The target is a BTB domain-containing protein from Lentinula edodes.

Target sequence: MSIAISRLAETKQIPYYRIAVLQSFDNVMFVVDKEDLEVATSGFPPATTPSNVGEVSPLPERSNVLNILFQYVGTQSHQPVLNQIEFALILKVAEAAEKYKVHKAIVAVQFQLR

Starting binder: SIKIMLINIVYALAVISAHLTKQAIKKAEKEGKPGNEEIIEGLEELIEDIEEAAEETVEAIEKAN

Computed backbone of the complex, before any changes:
Amino acid sequence: MSIAISRLAETKQIPYYRIAVLQSFDNVMFVVDKEDLEVATSGFPPATTPSNVGEVSPLPERSNVLNILFQYVGTQSHQPVLNQIEFALILKVAEAAEKYKVHKAIVAVQFQLR
Amino acid sequence: SIKIMLINIVYALAVISAHLTKQAIKKAEKEGKPGNEEIIEGLEELIEDIEEAAEETVEAIEKAN
């Protein structure tokens, strides 16, 4: 098990009760703000509830998909350059973006795949 | 920005540690063996201690120069 703290956690202090830890299929831990998930998505019901401190939410996606997807979460997200990413990975990101309703990611992937 | 990163890491580690402790509680509850109530109570106290230690660590980080 390895722990990778997202770039968002480097620039904004997150109160303990807003810390969400999401675990990729390949056991990478992503630290995100629950409120950022709630604003940017509508498909993370367990991760978007503020009532369950001390829970890690496993996700079926691998860390390479989640690294891209989570860049569309938060108020200071950079837009990744999707044209430098192989087609197979873009399709997996597209699938995850639609599944979790990550609105900014859906728009970006639709543009790339047009 | 080092202080911010460390604080978020401390809180993330507390979340992970509490999660593992809650899994141990659920296992002990499911097994239902005699004496498990005392073990569960101790694990519940451990969760509170983890959260308190995290807050104390964050306070120390915030005060450091």
């Amino acid at each position: 098990m390895s722990i990778a703290i997202s770039r968002l956690a480097e620039t904004k202090q997150i109160p303990y009760y807003r810390i969400a830890v999401l675990q990729s299929f390949d056991n990478v831990m992503f630290v995100v703000d629950k409120e950022d998930l709630e604003v940017a998505t509508s498909g993370f019901p367990p991760a978007t509830t503020p009532s369950n401190v001390g829970e890690v939410s496993p996700l079926p996606e691998r860390s390479n998909v989640l690294n891209i997807l989570f860049q569309y979460v938060g108020t200071q997200s950079h837009q990744p350059v999707l044209n430098q990413i192989e087609f197979a990975l873009i399709l997996k990101v597209a699938e995850a973006a639609e599944k979790y309703k990550v609105h900014k990611a859906i728009v970006a992937v639709q543009f790339q795949l047009r | 920005s080092i202080k911010i990163m460390l604080i978020n890491i401390v809180y993330a580690l507390a979340v992970i540690s509490a999660h593992l402790t809650k899994q141990a509680i659920k296992k002990a509850e499911k097994e239902g063996k005699p004496g498990n109530e005392e073990i569960i109570e101790g694990l519940e106290e451990l969760i509170e201690d983890i959260e308190e230690a995290a807050e104390e660590t964050v306070e120390a980080i915030e005060k450091a120069n």

Every structure here, and every verdict on whether binding rises, falls or holds, is computed rather than measured.

The starting binder is the first baseline. On the target, its Tyr11 lies against Pro15, Tyr16 and Ile19, Val15 against Tyr16, Ile19, Val21 and Gly54, and Ala14 against Tyr16, which Glu55 grazes. Do Y11H, A14V, V15F and E55D damage binding?

Prediction: They do, badly. No reliable bound arrangement emerges. Larger side chains at binder positions 14 and 15 may crowd the interface.

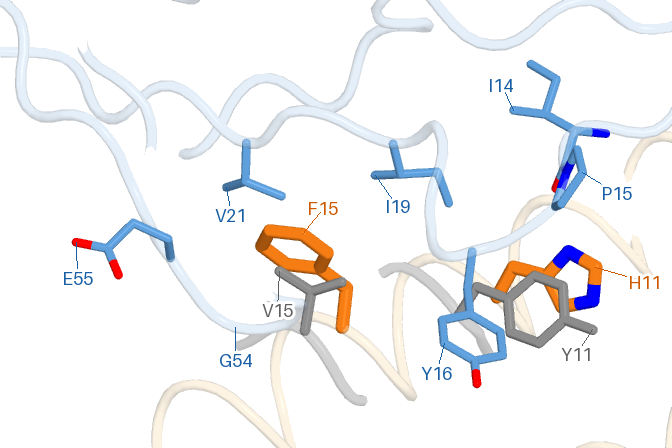
V15F and Y11H near target Pro15, Tyr16, Ile19 and Val21, with old side chains gray, new ones orange and target residues blue. Here and below, any dashes link polar atoms that lie close in one sampled model; a bond that most other predictions lack is treated as absent in the text.

What do Y11H and V15A, at two of those same packing positions, do to the interaction?

Prediction: They loosen it. His11 keeps tyrosine's partners and adds hydrogen bonds to the target backbone at Ile14 and Tyr16, but Ala15 only skims the surface valine covered. Lost nonpolar packing probably outweighs the new bonds.

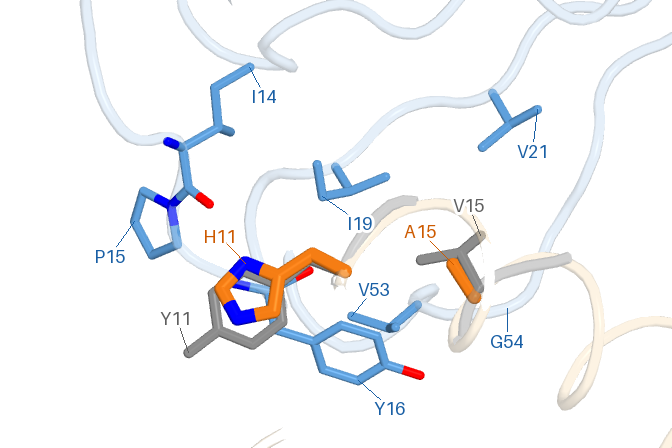
Y11H and V15A near target Ile14, Tyr16, Ile19 and Val21.

Binder Ile4 rests on the target's Thr11, Lys12 and Gln13, while Ala18 brushes its Tyr16 and Gly54. Would I4E with A18R be a step backward?

Prediction: Yes, binding worsens. Arg18 meets Gly54, but Glu4 lets go of Thr11, and binder Asn8 and Lys22 lose backbone hydrogen bonds to target Ala9 and Val53. The charged replacements may unsettle both ends of the interface.

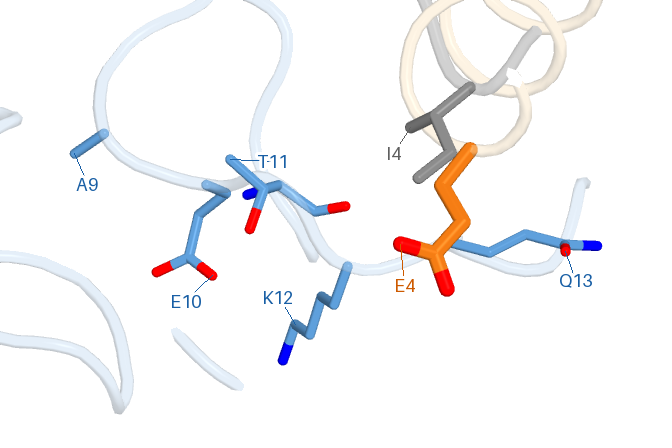
I4E near target Thr11, Lys12 and Gln13.

Binder Ala14 sits against target Tyr16, and binder Ile16 against target Val21 and Met29. Do A14L and I16L give better affinity than the baseline has?

Prediction: No, far poorer affinity, with no trustworthy complex. Both mutations preserve hydrophobicity, so shape is the likelier problem.

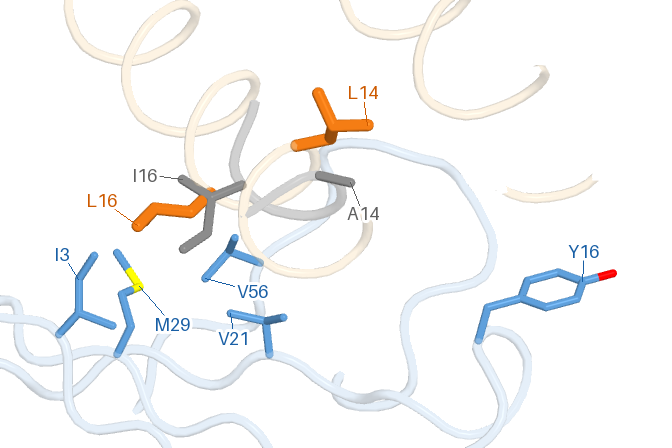
I16L and A14L near target Tyr16, Val21 and Met29.

After M5L and A14I, replacing a methionine that hardly reaches target Glu10 and the alanine beside target Tyr16, does the binder bind more or less avidly?

Prediction: Much less avidly, it seems, and its placement is uncertain. With Met5 so peripheral, suspicion falls on position 14, where valine, leucine and isoleucine have all accompanied steep declines.

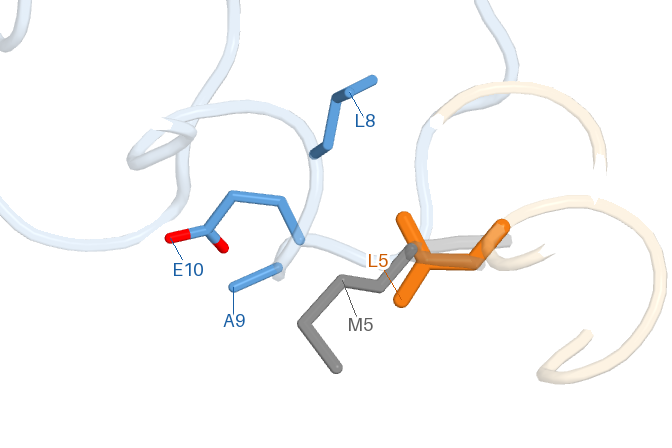
M5L near target Leu8, Ala9 and Glu10.

Binder Ile4 covers the target's Thr11 to Gln13. On the second helix, Glu51 hydrogen-bonds to and leans on target Tyr16, Glu55 grazes that ring, and Glu62 grazes target Gln13. Do I4N, E51Y, E55F and E62R make the binder less effective?

Prediction: No, more effective, and this design becomes the baseline. Asn4 and Tyr51 hydrogen-bond to the target backbone at Thr11 and Gly54 respectively, Phe55 packs against Tyr16, and Arg62 hydrogen-bonds to Gln13. Together these plausibly outweigh the losses, which include binder Ala14 and Val15 leaving Tyr16 and His19 losing its backbone bond to target Gly54.

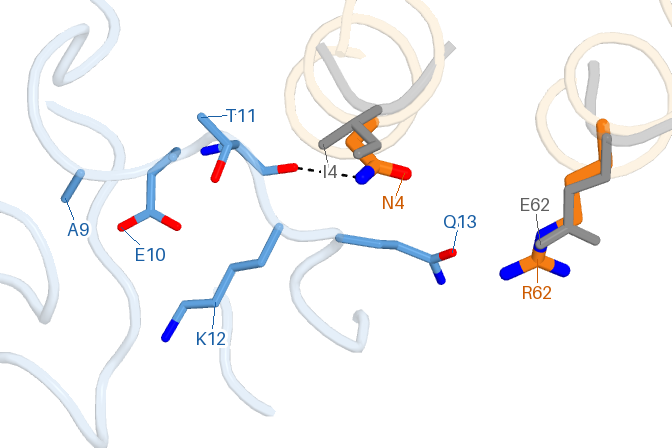
I4N and E62R near target Thr11, Lys12 and Gln13.

Do N4D and F55R, replacing the asparagine bonded to target Thr11 and the ring against target Tyr16, damage binding?

Prediction: They do, severely, leaving no dependable pose. Aspartate cannot donate a side-chain hydrogen bond as asparagine does, and arginine puts charge into an aromatic contact. Either could be responsible.

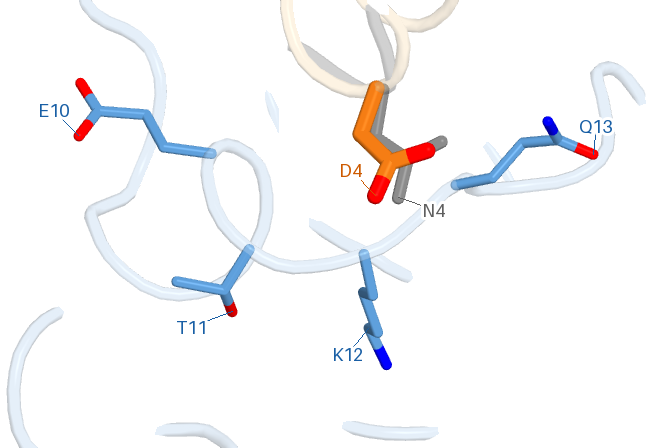
N4D near target Glu10, Thr11, Lys12 and Gln13.

On the target, binder Ile9 touches Ile5, Tyr11 spans Pro15, Tyr16 and Ile19, His19 packs and hydrogen-bonds at Val56, and Arg62 bonds to Gln13. What do I9L, Y11G, H19A and R62D do to the interaction?

Prediction: They loosen it greatly. Asp62 still bonds to Gln13, but Leu9 makes no lasting contact, Gly11 and Ala19 scarcely reach the target, and binder Phe55 leaves Tyr16. Stripping out rings probably costs too much packing, and glycine may also weaken the helix.

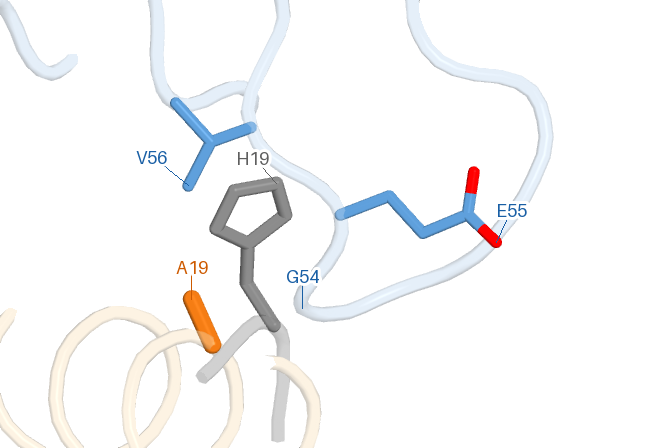
H19A near target Gly54, Glu55 and Val56.

Binder Ala18 skims target Gly54, His19 holds target Val56, Phe55 meets target Tyr16, and Ile47 has no regular partner there. Would A18L, H19Q, I47L and F55Y be a step backward?

Prediction: Yes, a long one, with no convincing complex. Leucine may crowd the target loop, or glutamine may substitute poorly for histidine.

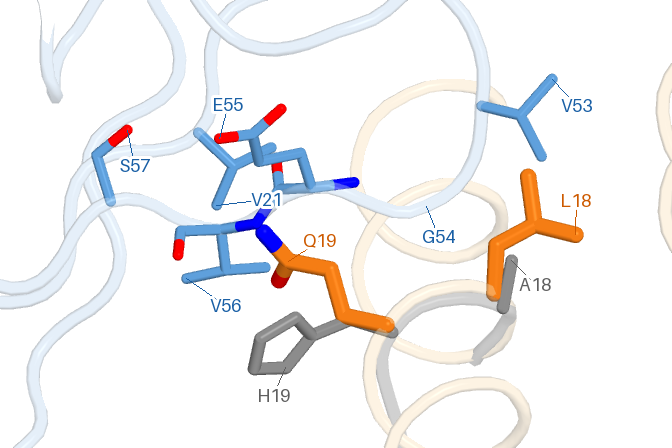
H19Q and A18L, overlaid on the earlier design's pose, near target Val53, Gly54 and Val56.

Binder Ala12 rests on target Val31, while Ala18, Phe55 and Arg62 meet the target's Gly54, Tyr16 and Gln13 respectively. Do A12M, A18I, F55I and R62K give better affinity?

Prediction: No, much poorer affinity, and the binder finds no assured position. Methionine may not fit where alanine approaches the target's strand, though the other mutations could contribute.

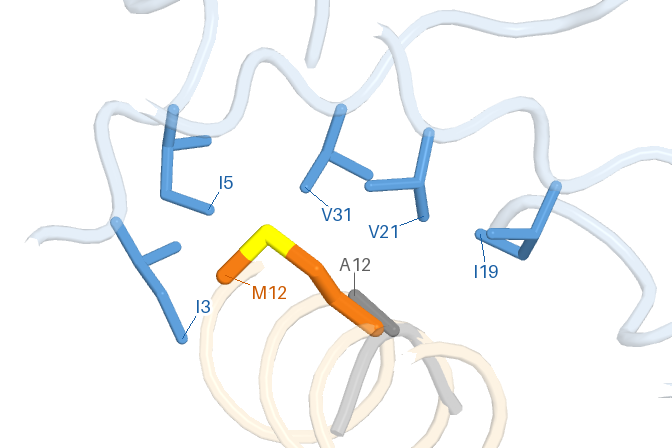
A12M, overlaid on the earlier design's pose, near target Ile19, Val21 and Val31.

After N4Q and A18V, altering the asparagine on the target's Thr11 to Gln13 and the alanine near its Gly54, is binding more or less avid?

Prediction: Far less avid, it seems. Val18 packs against Gly54, but Gln4 keeps only Lys12, and binder Tyr11 and Lys22 lose packing with target Pro15 and Val53. Glutamine's extra length may misplace its amide.

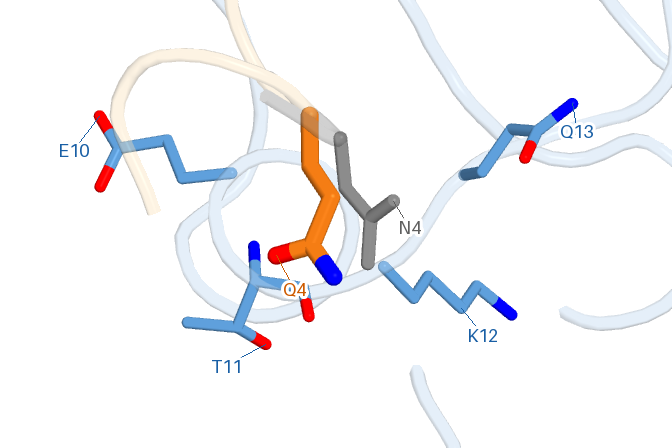
N4Q near target Thr11, Lys12 and Gln13.

Binder Ala18 barely reaches target Gly54, whose backbone hydrogen-bonds to binder Tyr51. Do A18V and Y51E make the binder less effective?

Prediction: No, more effective, so both are carried into a new baseline. Val18 settles on Gly54, and the restored Glu51 again bonds to and packs against target Tyr16. Binder Val15 regains Tyr16, and His19 recovers its backbone bond to Gly54. Valine can evidently be accommodated, which suggests that N4Q hurt the previous design.

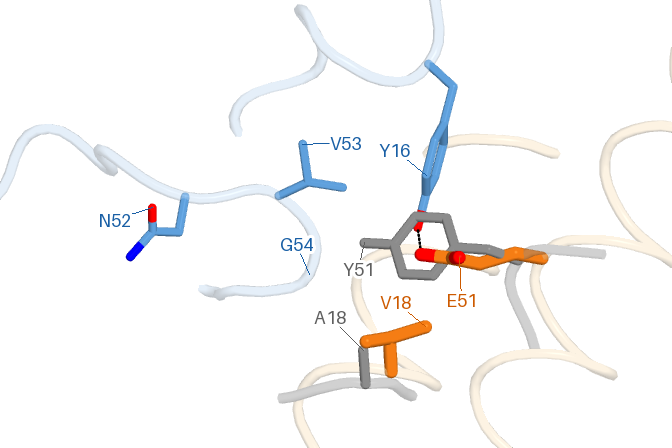
Y51E and A18V near target Tyr16, Val53 and Gly54.

On the target, binder Asn4 now touches Lys12 and Gln13, Ile9 touches Ile5, Ile16 covers Met1, Val21 and Met29, and His19 grips Gly54 to Val56. Do N4H, I9V, I16W and H19T damage binding?

Prediction: They do, heavily. His4 bonds to the target's Thr11 backbone and Val9 keeps Ile5, but Trp16 trades Val21 for Val56, and Thr19 merely rests on Val56 without hydrogen bonds. Loosening the hold on that loop is a likely cause.

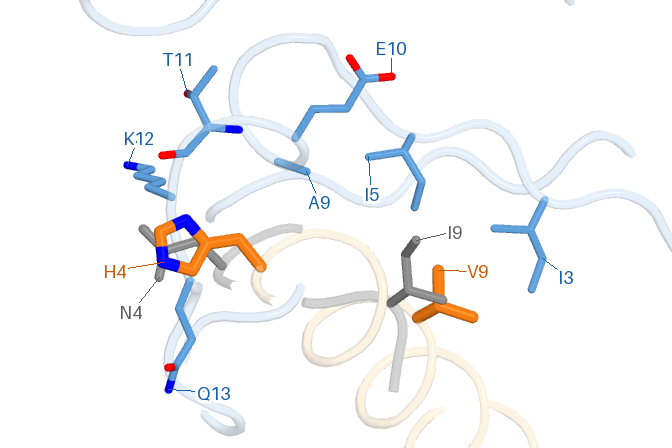
N4H and I9V near target Ile5, Thr11, Lys12 and Gln13.

Binder Asn8 hydrogen-bonds to the target backbone at Lys12 and Ile14. Ile7 touches the target's Gln13, Tyr11 its Pro15, Tyr16 and Ile19, and Leu20 its Met1. What do I7K, N8Y, Y11V and L20M do to the interaction?

Prediction: They loosen it drastically, and no credible pose remains. Tyrosine probably cannot reproduce asparagine's short-range bonds, and valine lacks the old ring's reach.

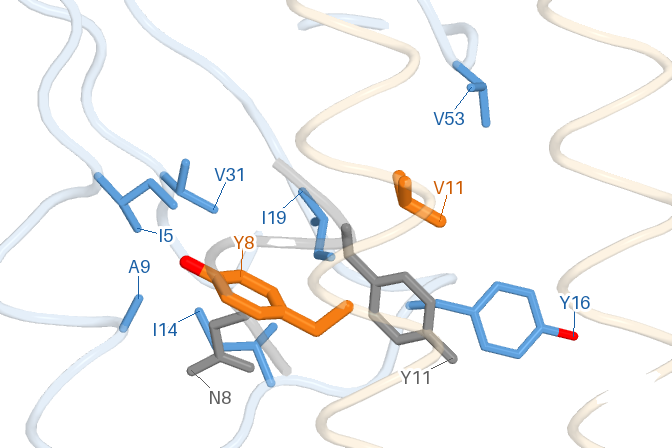
N8Y and Y11V near target Ile14, Tyr16 and Ile19.

Binder Tyr11, Val15 and Phe55 surround target Tyr16, and Asn4 lies on target Lys12 and Gln13. Would N4E, Y11V, V15I and F55Q be a step backward?

Prediction: Yes, a large one, with the docking left unresolved. Removing both rings from around Tyr16 is a plausible cause.

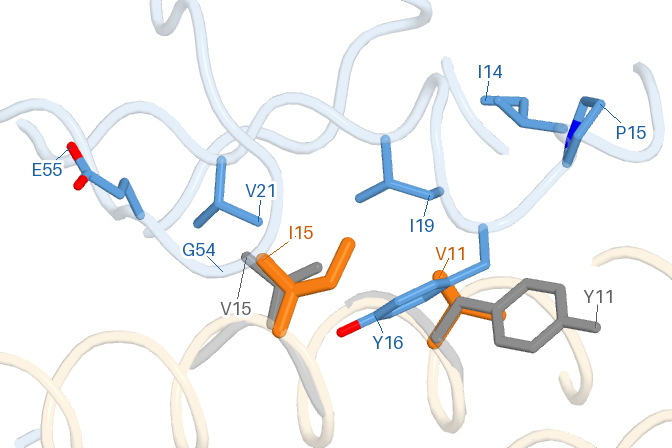
V15I and Y11V, overlaid on the earlier design's pose, near target Pro15, Tyr16, Ile19 and Val21.

Binder Ser1 has no consistent target contact, and Leu13 just brushes target Ile3. Do S1L and L13Q give better affinity?

Prediction: No, poorer affinity. Leu1 grazes the target's Glu10 and Thr11, and Gln13 packs against its Ile3. These contacts do not explain the decline.

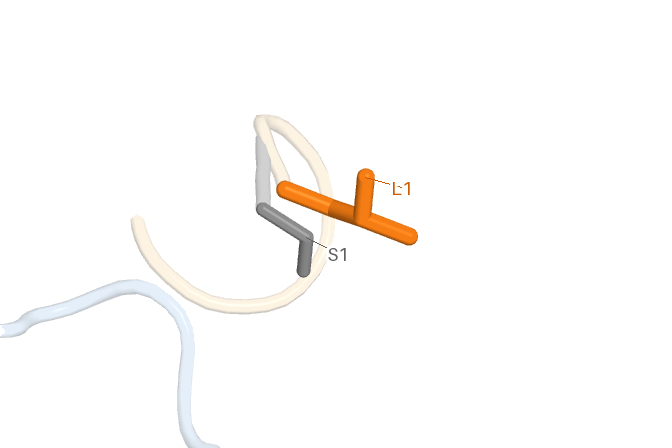
S1L, with no target residue close enough to be drawn.

After I9Y and A12D, at the positions touching target Ile5 and Val31 respectively, does the binder bind more or less avidly?

Prediction: Much less avidly, it seems, with no clear binding geometry. Burying aspartate against valine should be costly, and tyrosine may be too bulky.

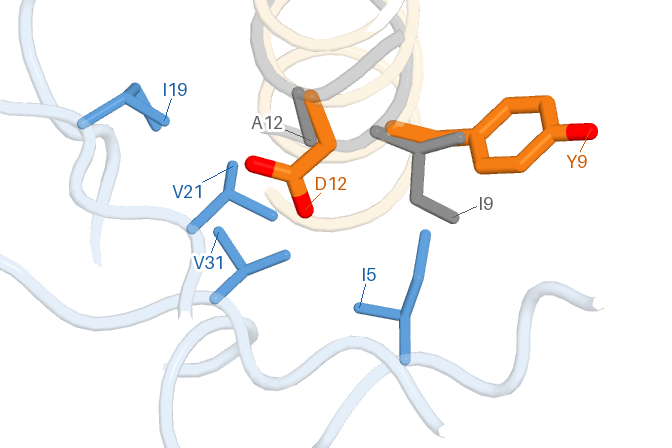
A12D and I9Y, overlaid on the earlier design's pose, near target Ile5 and Val31.

Binder Tyr11 lies across the target's Pro15, Tyr16 and Ile19, and Ala12 on its Val31. Do Y11W and A12S make the binder less effective?

Prediction: Yes, far less effective, and the complex is poorly defined. Tryptophan may overfill the site, or serine's hydroxyl may go unpaired on a nonpolar surface.

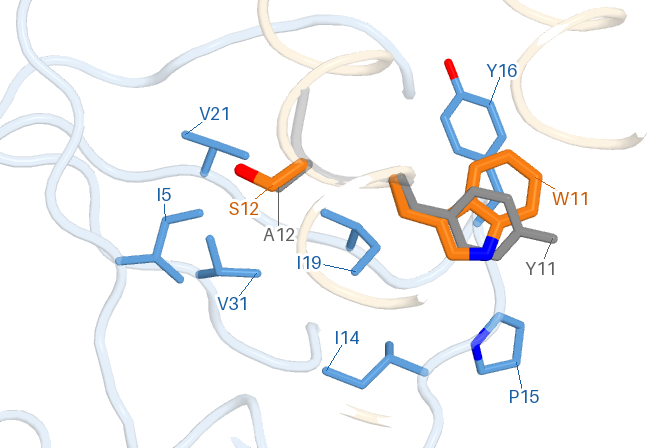
Y11W and A12S, overlaid on the earlier design's pose, near target Pro15, Tyr16, Ile19 and Val31.

Binder Ile7 and Arg62 engage target Gln13, Leu20 touches target Met1, and Tyr11 covers the target's Pro15, Tyr16 and Ile19. Do I7L, Y11E, L20I and R62A damage binding?

Prediction: They do, sharply. Leu7 keeps Gln13, and Glu11 bonds to the Tyr16 backbone but loses Pro15, while Ile20 and Ala62 disengage. The new bond apparently cannot repay the lost contacts.

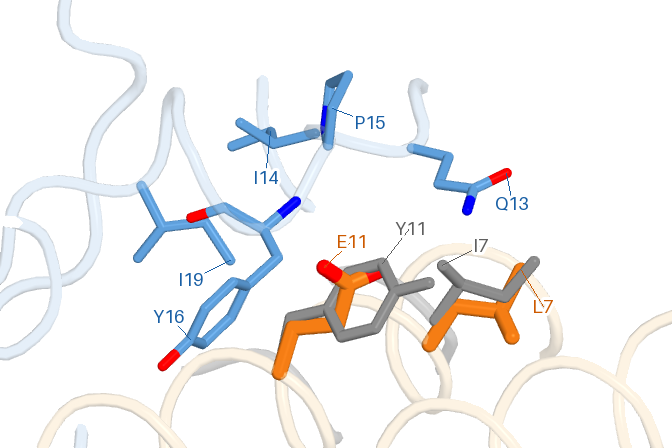
Y11E and I7L near target Gln13, Pro15, Tyr16 and Ile19.

The best design carries I4N, A18V, E55F and E62R. It is predicted to bind far better than the start, through a confidently modelled interface.

Final binder: SIKNMLINIVYALAVISVHLTKQAIKKAEKEGKPGNEEIIEGLEELIEDIEEAAFETVEAIRKAN

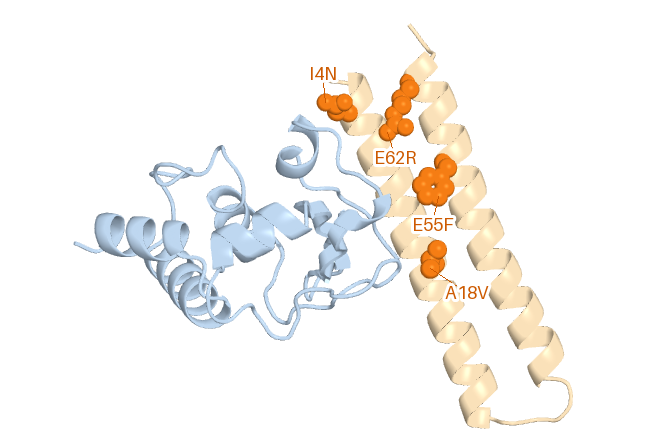
The final complex, with the target pale blue, the binder pale orange and side chains that differ from the start as orange spheres.

Since mutations always came in groups, preferences at single positions are inferences. The predictions favor a closely fitted, nonpolar first helix: Tyr11 over the target's Pro15, Tyr16 and Ile19, Val15 over its Ile19 and Val21, Ile9 on its Ile5, Ala12 on its Val31, and Ile16 and Leu20 by its Met1, with Ile16 also reaching Val21 and Met29.

They also favor polar anchors at either end. Binder Asn8 bonds to the target's Lys12 and Ile14 backbone, with compact Asn4 nearby, while His19 and Lys22 bond to the backbone of its Val53 to Val56 loop, where Val18 packs. From the second helix, Glu51 and aromatic Phe55 flank target Tyr16, and Arg62 bonds to target Gln13.

The predictions argue against enlarging binder Ala12 or Ala14, making position 12 polar, resizing Val15, replacing Tyr11 or His19, and putting glutamine or an acidic residue at position 4.